Antibody Fv designs against a bacterial DUF7210 domain-containing protein

The target was a bacterial protein containing a DUF7210 domain, and the sequence used may represent only one domain of it. The site lay in its C-terminal half, on helices and adjoining loops that mix acidic and hydrophobic side chains.

Target sequence: MNYKVLSNLKHDGNSYVAGDTLEINEKEGSKLVEIGVLELVEVKVDSEAEAKAKEAKAKVDAAAAEAKAEEEAEAKVKTLEAILEKEVNDLTEQEITILNESIDSLSAESLEKFGAVLKNE

The binder was an antibody Fv, with heavy (HC) and light (LC) variable domains numbered sequentially along each chain.

Starting design: VH: QVQLVQSGAEMKKPGSSVKVSCKASGGTSSLIKYDWVRQAPGQGLEWMGGIITDFDIIKYAEKFQGRLTITADRATNTAYMELSSLRFEDTAIYYCARRDEDTETGRQKFYWGQGTLVTVSS VL: DIVMTQSPLSLPVTPGEPASISCRSNQSLLGIDGNNYLNWYLQRPGQSPQVLIYFASNRYPGVPDRFSGSGSGTDFTLKISRVEAEDVGVYYCMQRLQYPFTFGPGTKVDIK

Computed backbone of the complex, before any changes:
Amino acid sequence: MNYKVLSNLKHDGNSYVAGDTLEINEKEGSKLVEIGVLELVEVKVDSEAEAKAKEAKAKVDAAAAEAKAEEEAEAKVKTLEAILEKEVNDLTEQEITILNESIDSLSAESLEKFGAVLKNE
Amino acid sequence: QVQLVQSGAEMKKPGSSVKVSCKASGGTSSLIKYDWVRQAPGQGLEWMGGIITDFDIIKYAEKFQGRLTITADRATNTAYMELSSLRFEDTAIYYCARRDEDTETGRQKFYWGQGTLVTVSS
Amino acid sequence: DIVMTQSPLSLPVTPGEPASISCRSNQSLLGIDGNNYLNWYLQRPGQSPQVLIYFASNRYPGVPDRFSGSGSGTDFTLKISRVEAEDVGVYYCMQRLQYPFTFGPGTKVDIK
């Protein structure tokens, strides 16, 4: 484990000053961190490979989210198409809510047909 | 080409009401929609409500429900908004916007009024 | 309500260089007619907003061809191919698919 030296110390016959790096086992290092003499430095194995792997995962996650959003959009359109084929009196409360959410995208013909459930009092 | 001319600036007391007019010059045989949008000093745009005039379909943002009234007069080609129970935070520029859709081609036309400053102060 | 976000919120630009503004919605803006119900507006200092782009990618008549809109569903972009001094102002995206209509927070474009 690599540690940053915060206070001057000797270890295994070597002298270290604040700012030096010291490699020692975790048992000894943790004791010296507790008393404020060392600070743990995380070991990086391969930051370029890790960055590429993180980027690749982010691309896969983004593509999956986009595909799901597209599927949900298509389902909303199909639901609205089915509602527009119904008679006004056959609509449920939920279907009326969907119509009101989509009001600005409705044709003039649909606005005329469904006007009674779209008007606001 | 349509032009939207709004009524002049207003100075109002808290608790009062303001009515803003938006007169359109010209128009088309089309689906006509008006929207009211406000902008507080130094802030972004906020949609308040709108009307689809031929069908009298009127919608309000929930925040303004109960104190905002939107109307339109087809004979005078004028849209109105009235905001009651005014508060200091209602100080803003109030814009009318109009959207015309050609029902045969689907062509969209967009117009904005010049804005109406409403100042609410004691 | 459909939440609209924009990035960046502030965009210092050098004249003659390209600029790009991102707009995102938390729901698809795809309408039943196949259009994406997303408009772009420019508000120059002291002026009313004006439409630049409607249905995500259609440039409004009279708007210079250096402005272009793209995207669909939930992700949209406004691009200015070569920024001019007159392009200074606040750019807003707005969804008009469903009530209440909602604007993005705006992107202030300014000359650096």

Every structure and outcome here was computed, and none was measured. Each design was built on the baseline, meaning the best design up to that point, and compared with it. Residues labelled HC or LC belong to the binder, and unlabelled ones to the target.

The first substitution was HC K33R in CDR-H1, where the lysine formed a salt bridge with Asp104 and a hydrogen bond to its backbone. The design ranked about level with the baseline and was not kept. Arginine preserved the salt bridge but lacked the backbone bond, suggesting that either positive side chain could serve here.

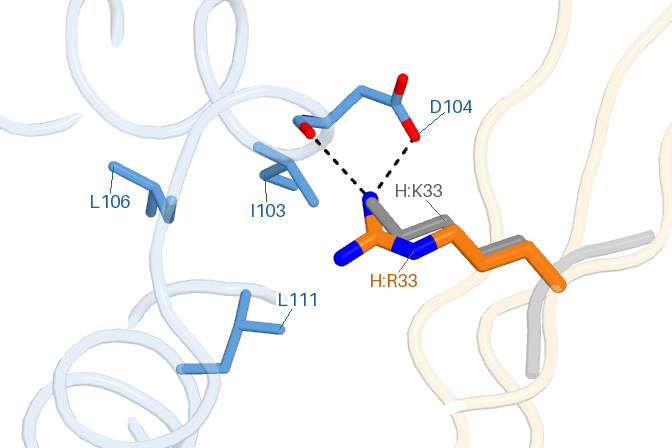
HC K33R near Ile103, Asp104, Leu106 and Leu111, with the old binder laid onto the new pose, the old side chain gray, the new one orange and target residues blue. Throughout, dashed lines are the polar contacts of just the one model drawn; a bond that most other predictions lack is treated as absent in the text.

HC F55E was combined with LC R96Y/F101R. HC Phe55 in CDR-H2 lay against Ala108, Leu111 and Glu112, while in CDR-L3, LC Arg96 formed a salt bridge with Asp104 and LC Phe101 rested against it. This design scored far below the baseline. Its pose was too uncertain for contacts to be read. Placing a carboxylate beside Leu111 and Glu112 may have been costly, but the substitutions could not be separated.

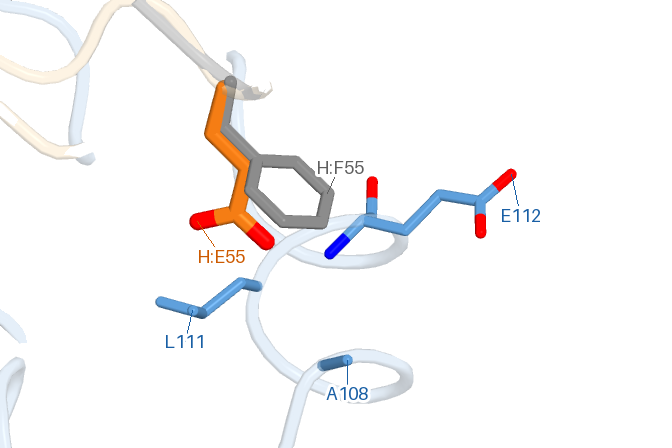
HC F55E near Ala108, Leu111 and Glu112, with the variant laid onto the earlier design's pose.

LC F101H, made alone, replaced the phenyl ring next to Asp104. The modelled interface improved, and this became the baseline. Histidine stayed against Asp104 and added a hydrogen bond, so a polar ring probably suited the carboxylate better. Elsewhere, LC Gln27 bonded to Lys76, LC Ile32 reached Val77, and LC Tyr99 made a backbone hydrogen bond with Glu101.

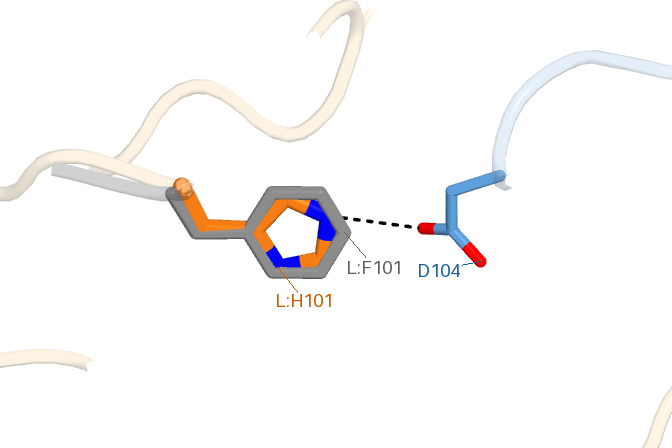
LC F101H beside Asp104.

LC Q98H changed a CDR-L3 glutamine that hydrogen-bonded to Lys76 in this baseline. The score was essentially unchanged, and the baseline stayed. The histidine leaned against Glu101 instead, while LC His101 lost some contact with Asp104, which looked like an even exchange.

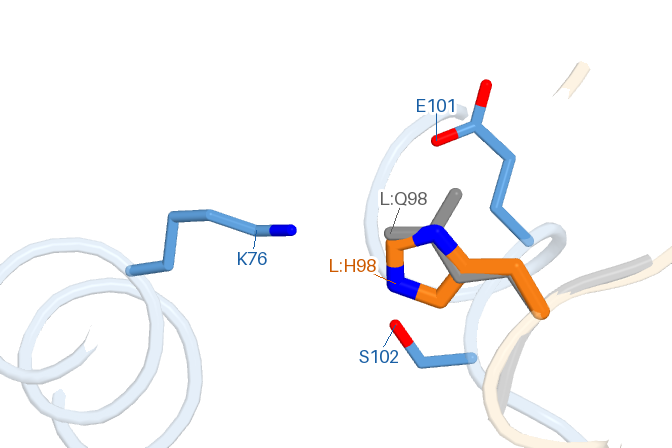
LC Q98H with Lys76, Glu101 and Ser102.

HC D56E lengthened a CDR-H2 side chain that only grazed Lys119. It ranked alongside the baseline and was dropped. Glutamate was just as marginal, its extra length yielding no salt bridge.

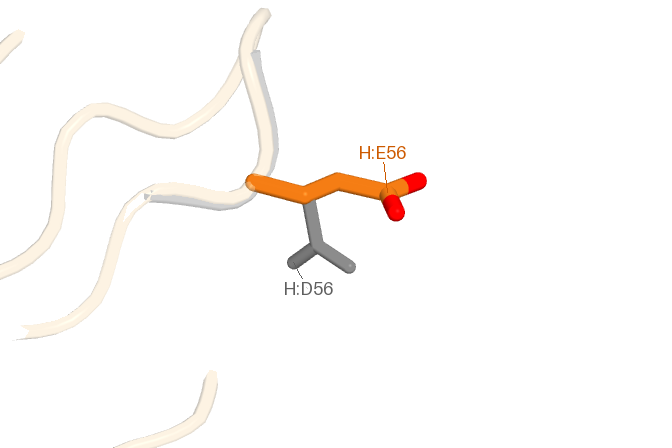
HC D56E, with no target residue close enough to be drawn.

LC R96Y, now on its own, removed the arginine that paired with Asp104. The design was neither superior nor inferior by the score, and was not adopted. Tyrosine hardly reached Asp104, and contacts from HC Ile52 to Leu111 and LC His101 to Asp104 fell away. However, LC Tyr99 gained a hydrogen bond to Asp104, perhaps compensating. This salt bridge was apparently dispensable with LC His101 present.

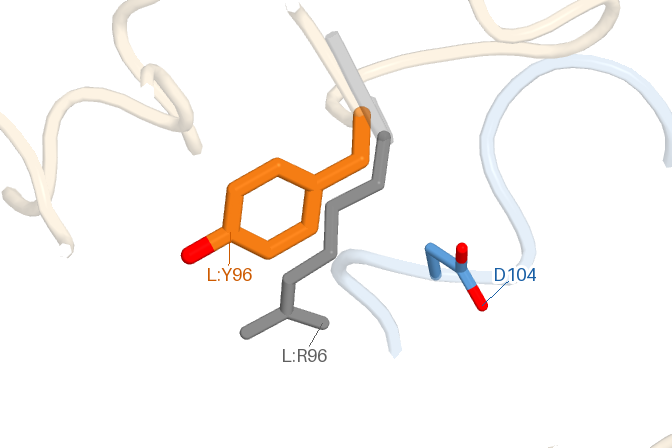
LC R96Y beside Asp104.

HC L31W/F55M was paired with LC S28R. Beforehand, HC Leu31 in CDR-H1 touched Leu111, HC Phe55 covered Leu111 and Glu112, and LC Ser28 in CDR-L1 met Ala73. The combination was predicted to bind more weakly. Tryptophan spread over Ala108, Leu111 and Glu112, arginine lay against Glu70 and Ala73, and HC Lys59 moved against Asn100, but methionine only brushed Leu111, Gly115 and Lys119. Losing the HC Phe55 ring is a plausible cause, shared with the earlier design containing HC F55E, though neither isolated it.

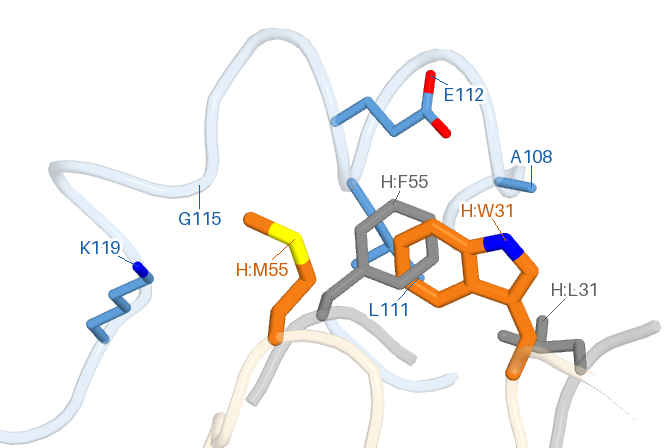
HC L31W/F55M with Ala108, Leu111, Glu112, Gly115 and Lys119.

LC L30R replaced a CDR-L1 leucine that sat against Val77. The ranking hardly moved, so the leucine stayed. Arginine made only glancing contact with Glu70, Glu74 and Val77, and the nearby acids gave it no salt bridge.

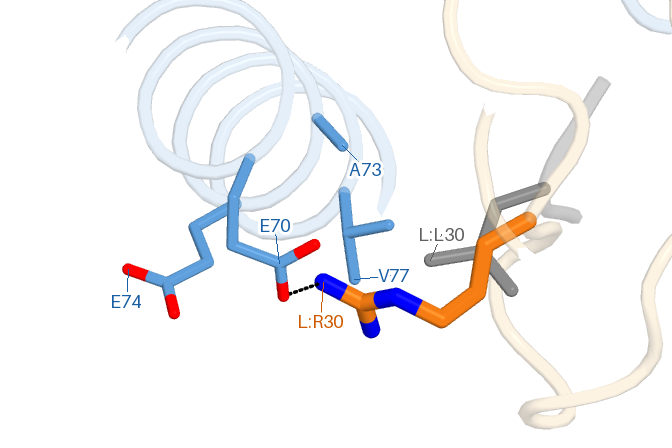
LC L30R with Glu70, Ala73, Glu74 and Val77.

HC T103W enlarged a CDR-H3 residue that just reached Ala108. It scored on a par with the baseline and was set aside. The indole settled against Ala108, but HC Leu31 lost Leu111, possibly cancelling any benefit.

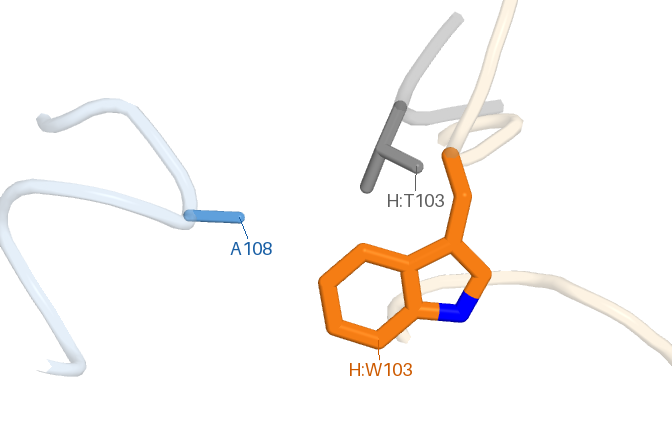
HC T103W beside Ala108.

HC T103Y put another ring in place of the same lightly engaged threonine. This also tied with the baseline and was not kept. Tyrosine contacted Ala108 without the loss at Leu111, so more coverage of this alanine seemed to be worth little in itself.

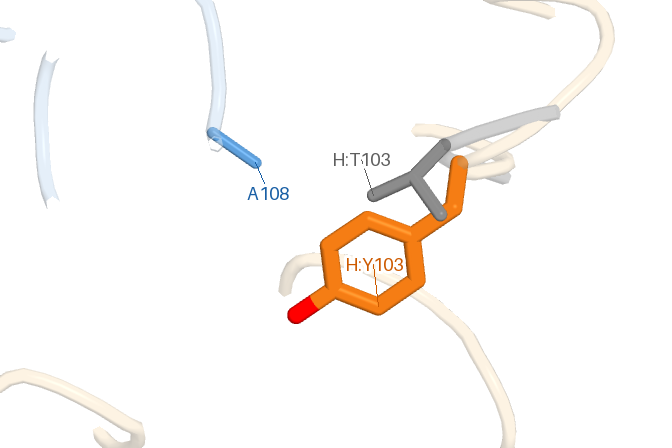
HC T103Y beside Ala108.

LC Y99D altered a CDR-L3 tyrosine that lay against Ile103 and Asp104 and shared a backbone hydrogen bond with Glu101. The design ranked higher and became the baseline. Aspartate kept the backbone bond and rested against Glu101. HC Lys33, HC Ile57 and HC Lys59 gained contact with Asp104, Leu111 and Asn100 respectively, while hydrogen bonds from HC Lys33 and LC His101 to Asp104 disappeared. An added acid beside acidic residues is not an obvious gain. The smaller side chain may have let the HC settle closer, but the contacts did not fully explain the result.

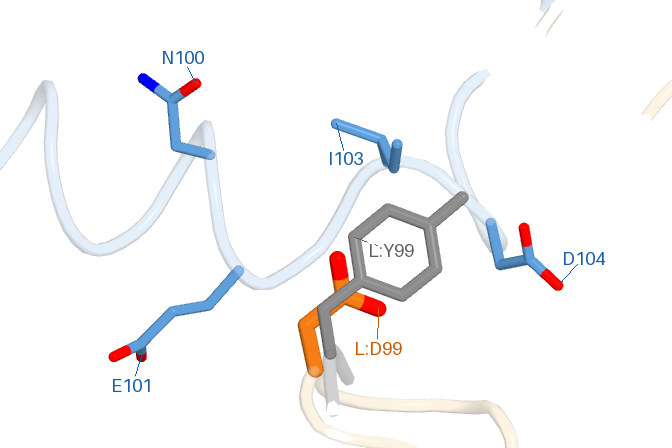
LC Y99D with Asn100, Glu101, Ile103 and Asp104.

LC Y37F removed the hydroxyl from a CDR-L1 ring lying against Ser105. The modelled interface was about as good as before, and tyrosine was retained. Phenylalanine held the same contact, and HC Arg99 added a bond to the Asp104 backbone. The hydroxyl appeared unnecessary.

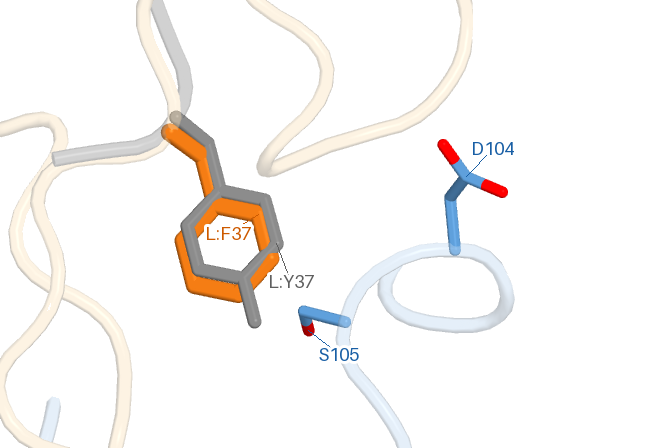
LC Y37F with Asp104 and Ser105.

HC I58V shortened a CDR-H2 residue that now only skimmed Asn120. The score showed no real difference, and the baseline stood. Valine was similarly peripheral, so the missing methyl group probably contributed little.

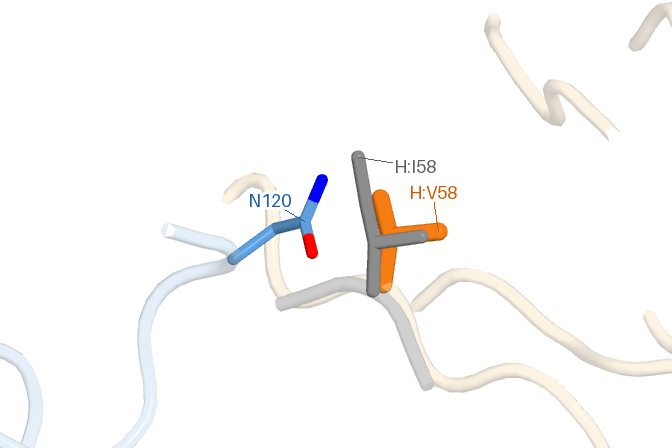
HC I58V beside Asn120.

HC I58M/K59G was combined with LC Y37D. Besides the light contact of HC Ile58 with Asn120 and the LC Tyr37 ring on Ser105, this involved HC Lys59, which hydrogen-bonded to Asn100 and the Leu118 backbone and lay along Ile103. The design was far inferior by the score. Glycine scarcely reached Lys119, and the aspartate had no stable partner. Methionine engaged Lys119, Asn120 and Glu121, and LC Asp99 gained a salt bridge to Lys119, while LC Arg96 lost its bond to the Asp104 backbone. New contacts with the target's tail seemingly could not replace the lysine and the ring, although the blame could not be divided.

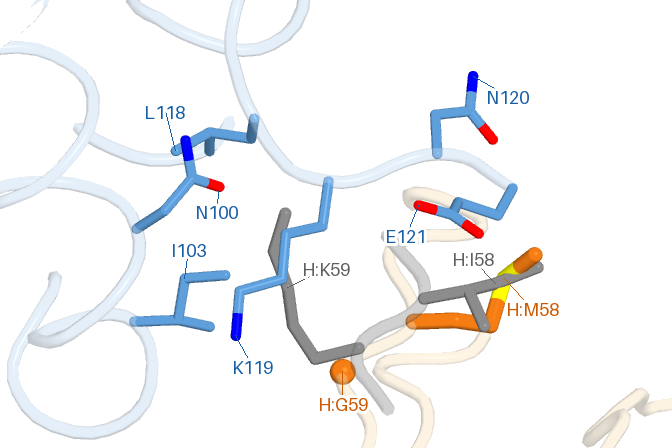
HC I58M/K59G with Asn100, Ile103, Leu118, Lys119, Asn120 and Glu121.

HC K33R was joined with LC D33N/Q98H. HC Lys33 formed a salt bridge with Asp104, LC Asp33 in CDR-L1 had no consistent target contact, and LC Gln98 lightly touched Lys76 and Glu101. The design was predicted to bind more tightly and became the baseline. Arginine kept the salt bridge, histidine lay against Glu101, and asparagine remained out of contact. HC Phe55 gained Ala108, HC Arg99 bonded to the Asp104 backbone and LC Leu30 reached Ala73, while LC Ile32 lost Val77 and LC Asp99 lost some contact with Glu101. HC K33R and LC Q98H had each been neutral on earlier baselines. Removing a negative charge near an acidic target may have helped, but LC D33N was never tested alone.

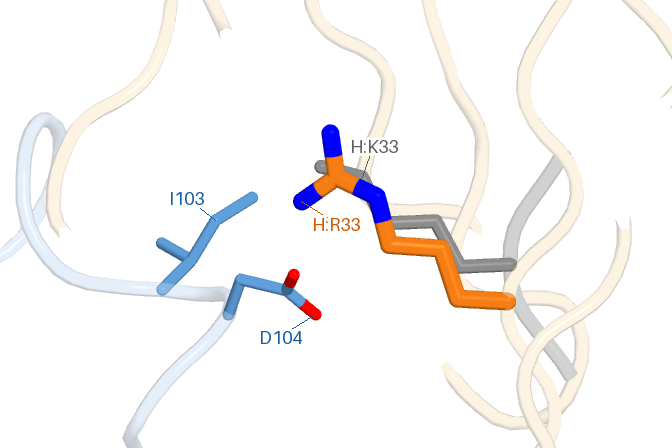
HC K33R with Ile103 and Asp104.

This was the best design overall, carrying HC K33R and LC D33N/Q98H/Y99D/F101H. It ranked far above the start, with a confidently predicted interface.

Final design: VH: QVQLVQSGAEMKKPGSSVKVSCKASGGTSSLIRYDWVRQAPGQGLEWMGGIITDFDIIKYAEKFQGRLTITADRATNTAYMELSSLRFEDTAIYYCARRDEDTETGRQKFYWGQGTLVTVSS VL: DIVMTQSPLSLPVTPGEPASISCRSNQSLLGINGNNYLNWYLQRPGQSPQVLIYFASNRYPGVPDRFSGSGSGTDFTLKISRVEAEDVGVYYCMQRLHDPHTFGPGTKVDIK

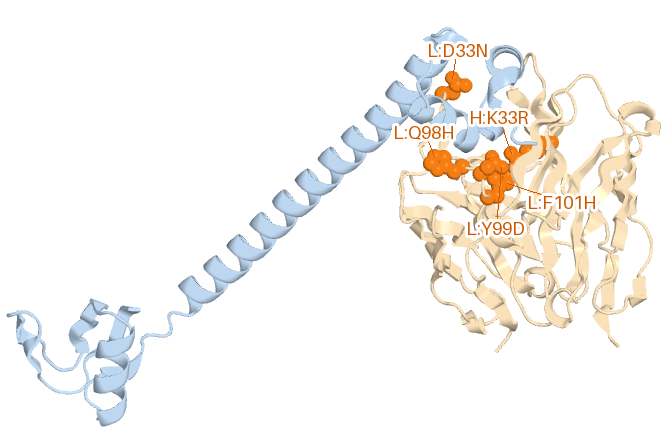
The whole final complex, with the target pale blue, the binder pale orange and side chains that differ from the start as orange spheres.

The predictions favored surrounding Asp104 with positive and hydrogen-bonding side chains: arginine or lysine at HC 33, HC Arg99, LC His101 and the more replaceable LC Arg96. The patch formed by Ile103, Ala108, Leu111 and Leu118 took hydrophobic cover from HC Leu31, Ile52, Phe55 and Ile57. The favored designs also kept HC Lys59 against Asn100 and an aromatic ring at LC 37 over Ser105, and at LC 99 aspartate was preferred to tyrosine, with the backbone bond to Glu101 intact. Extra bulk at HC 103, arginine at LC 30 and conservative changes at HC 56 and HC 58 brought no predicted gain. The changes to avoid, on evidence from combined substitutions only, were replacing HC Phe55 with an acidic or flexible side chain, and stripping away HC Lys59 together with the LC 37 ring.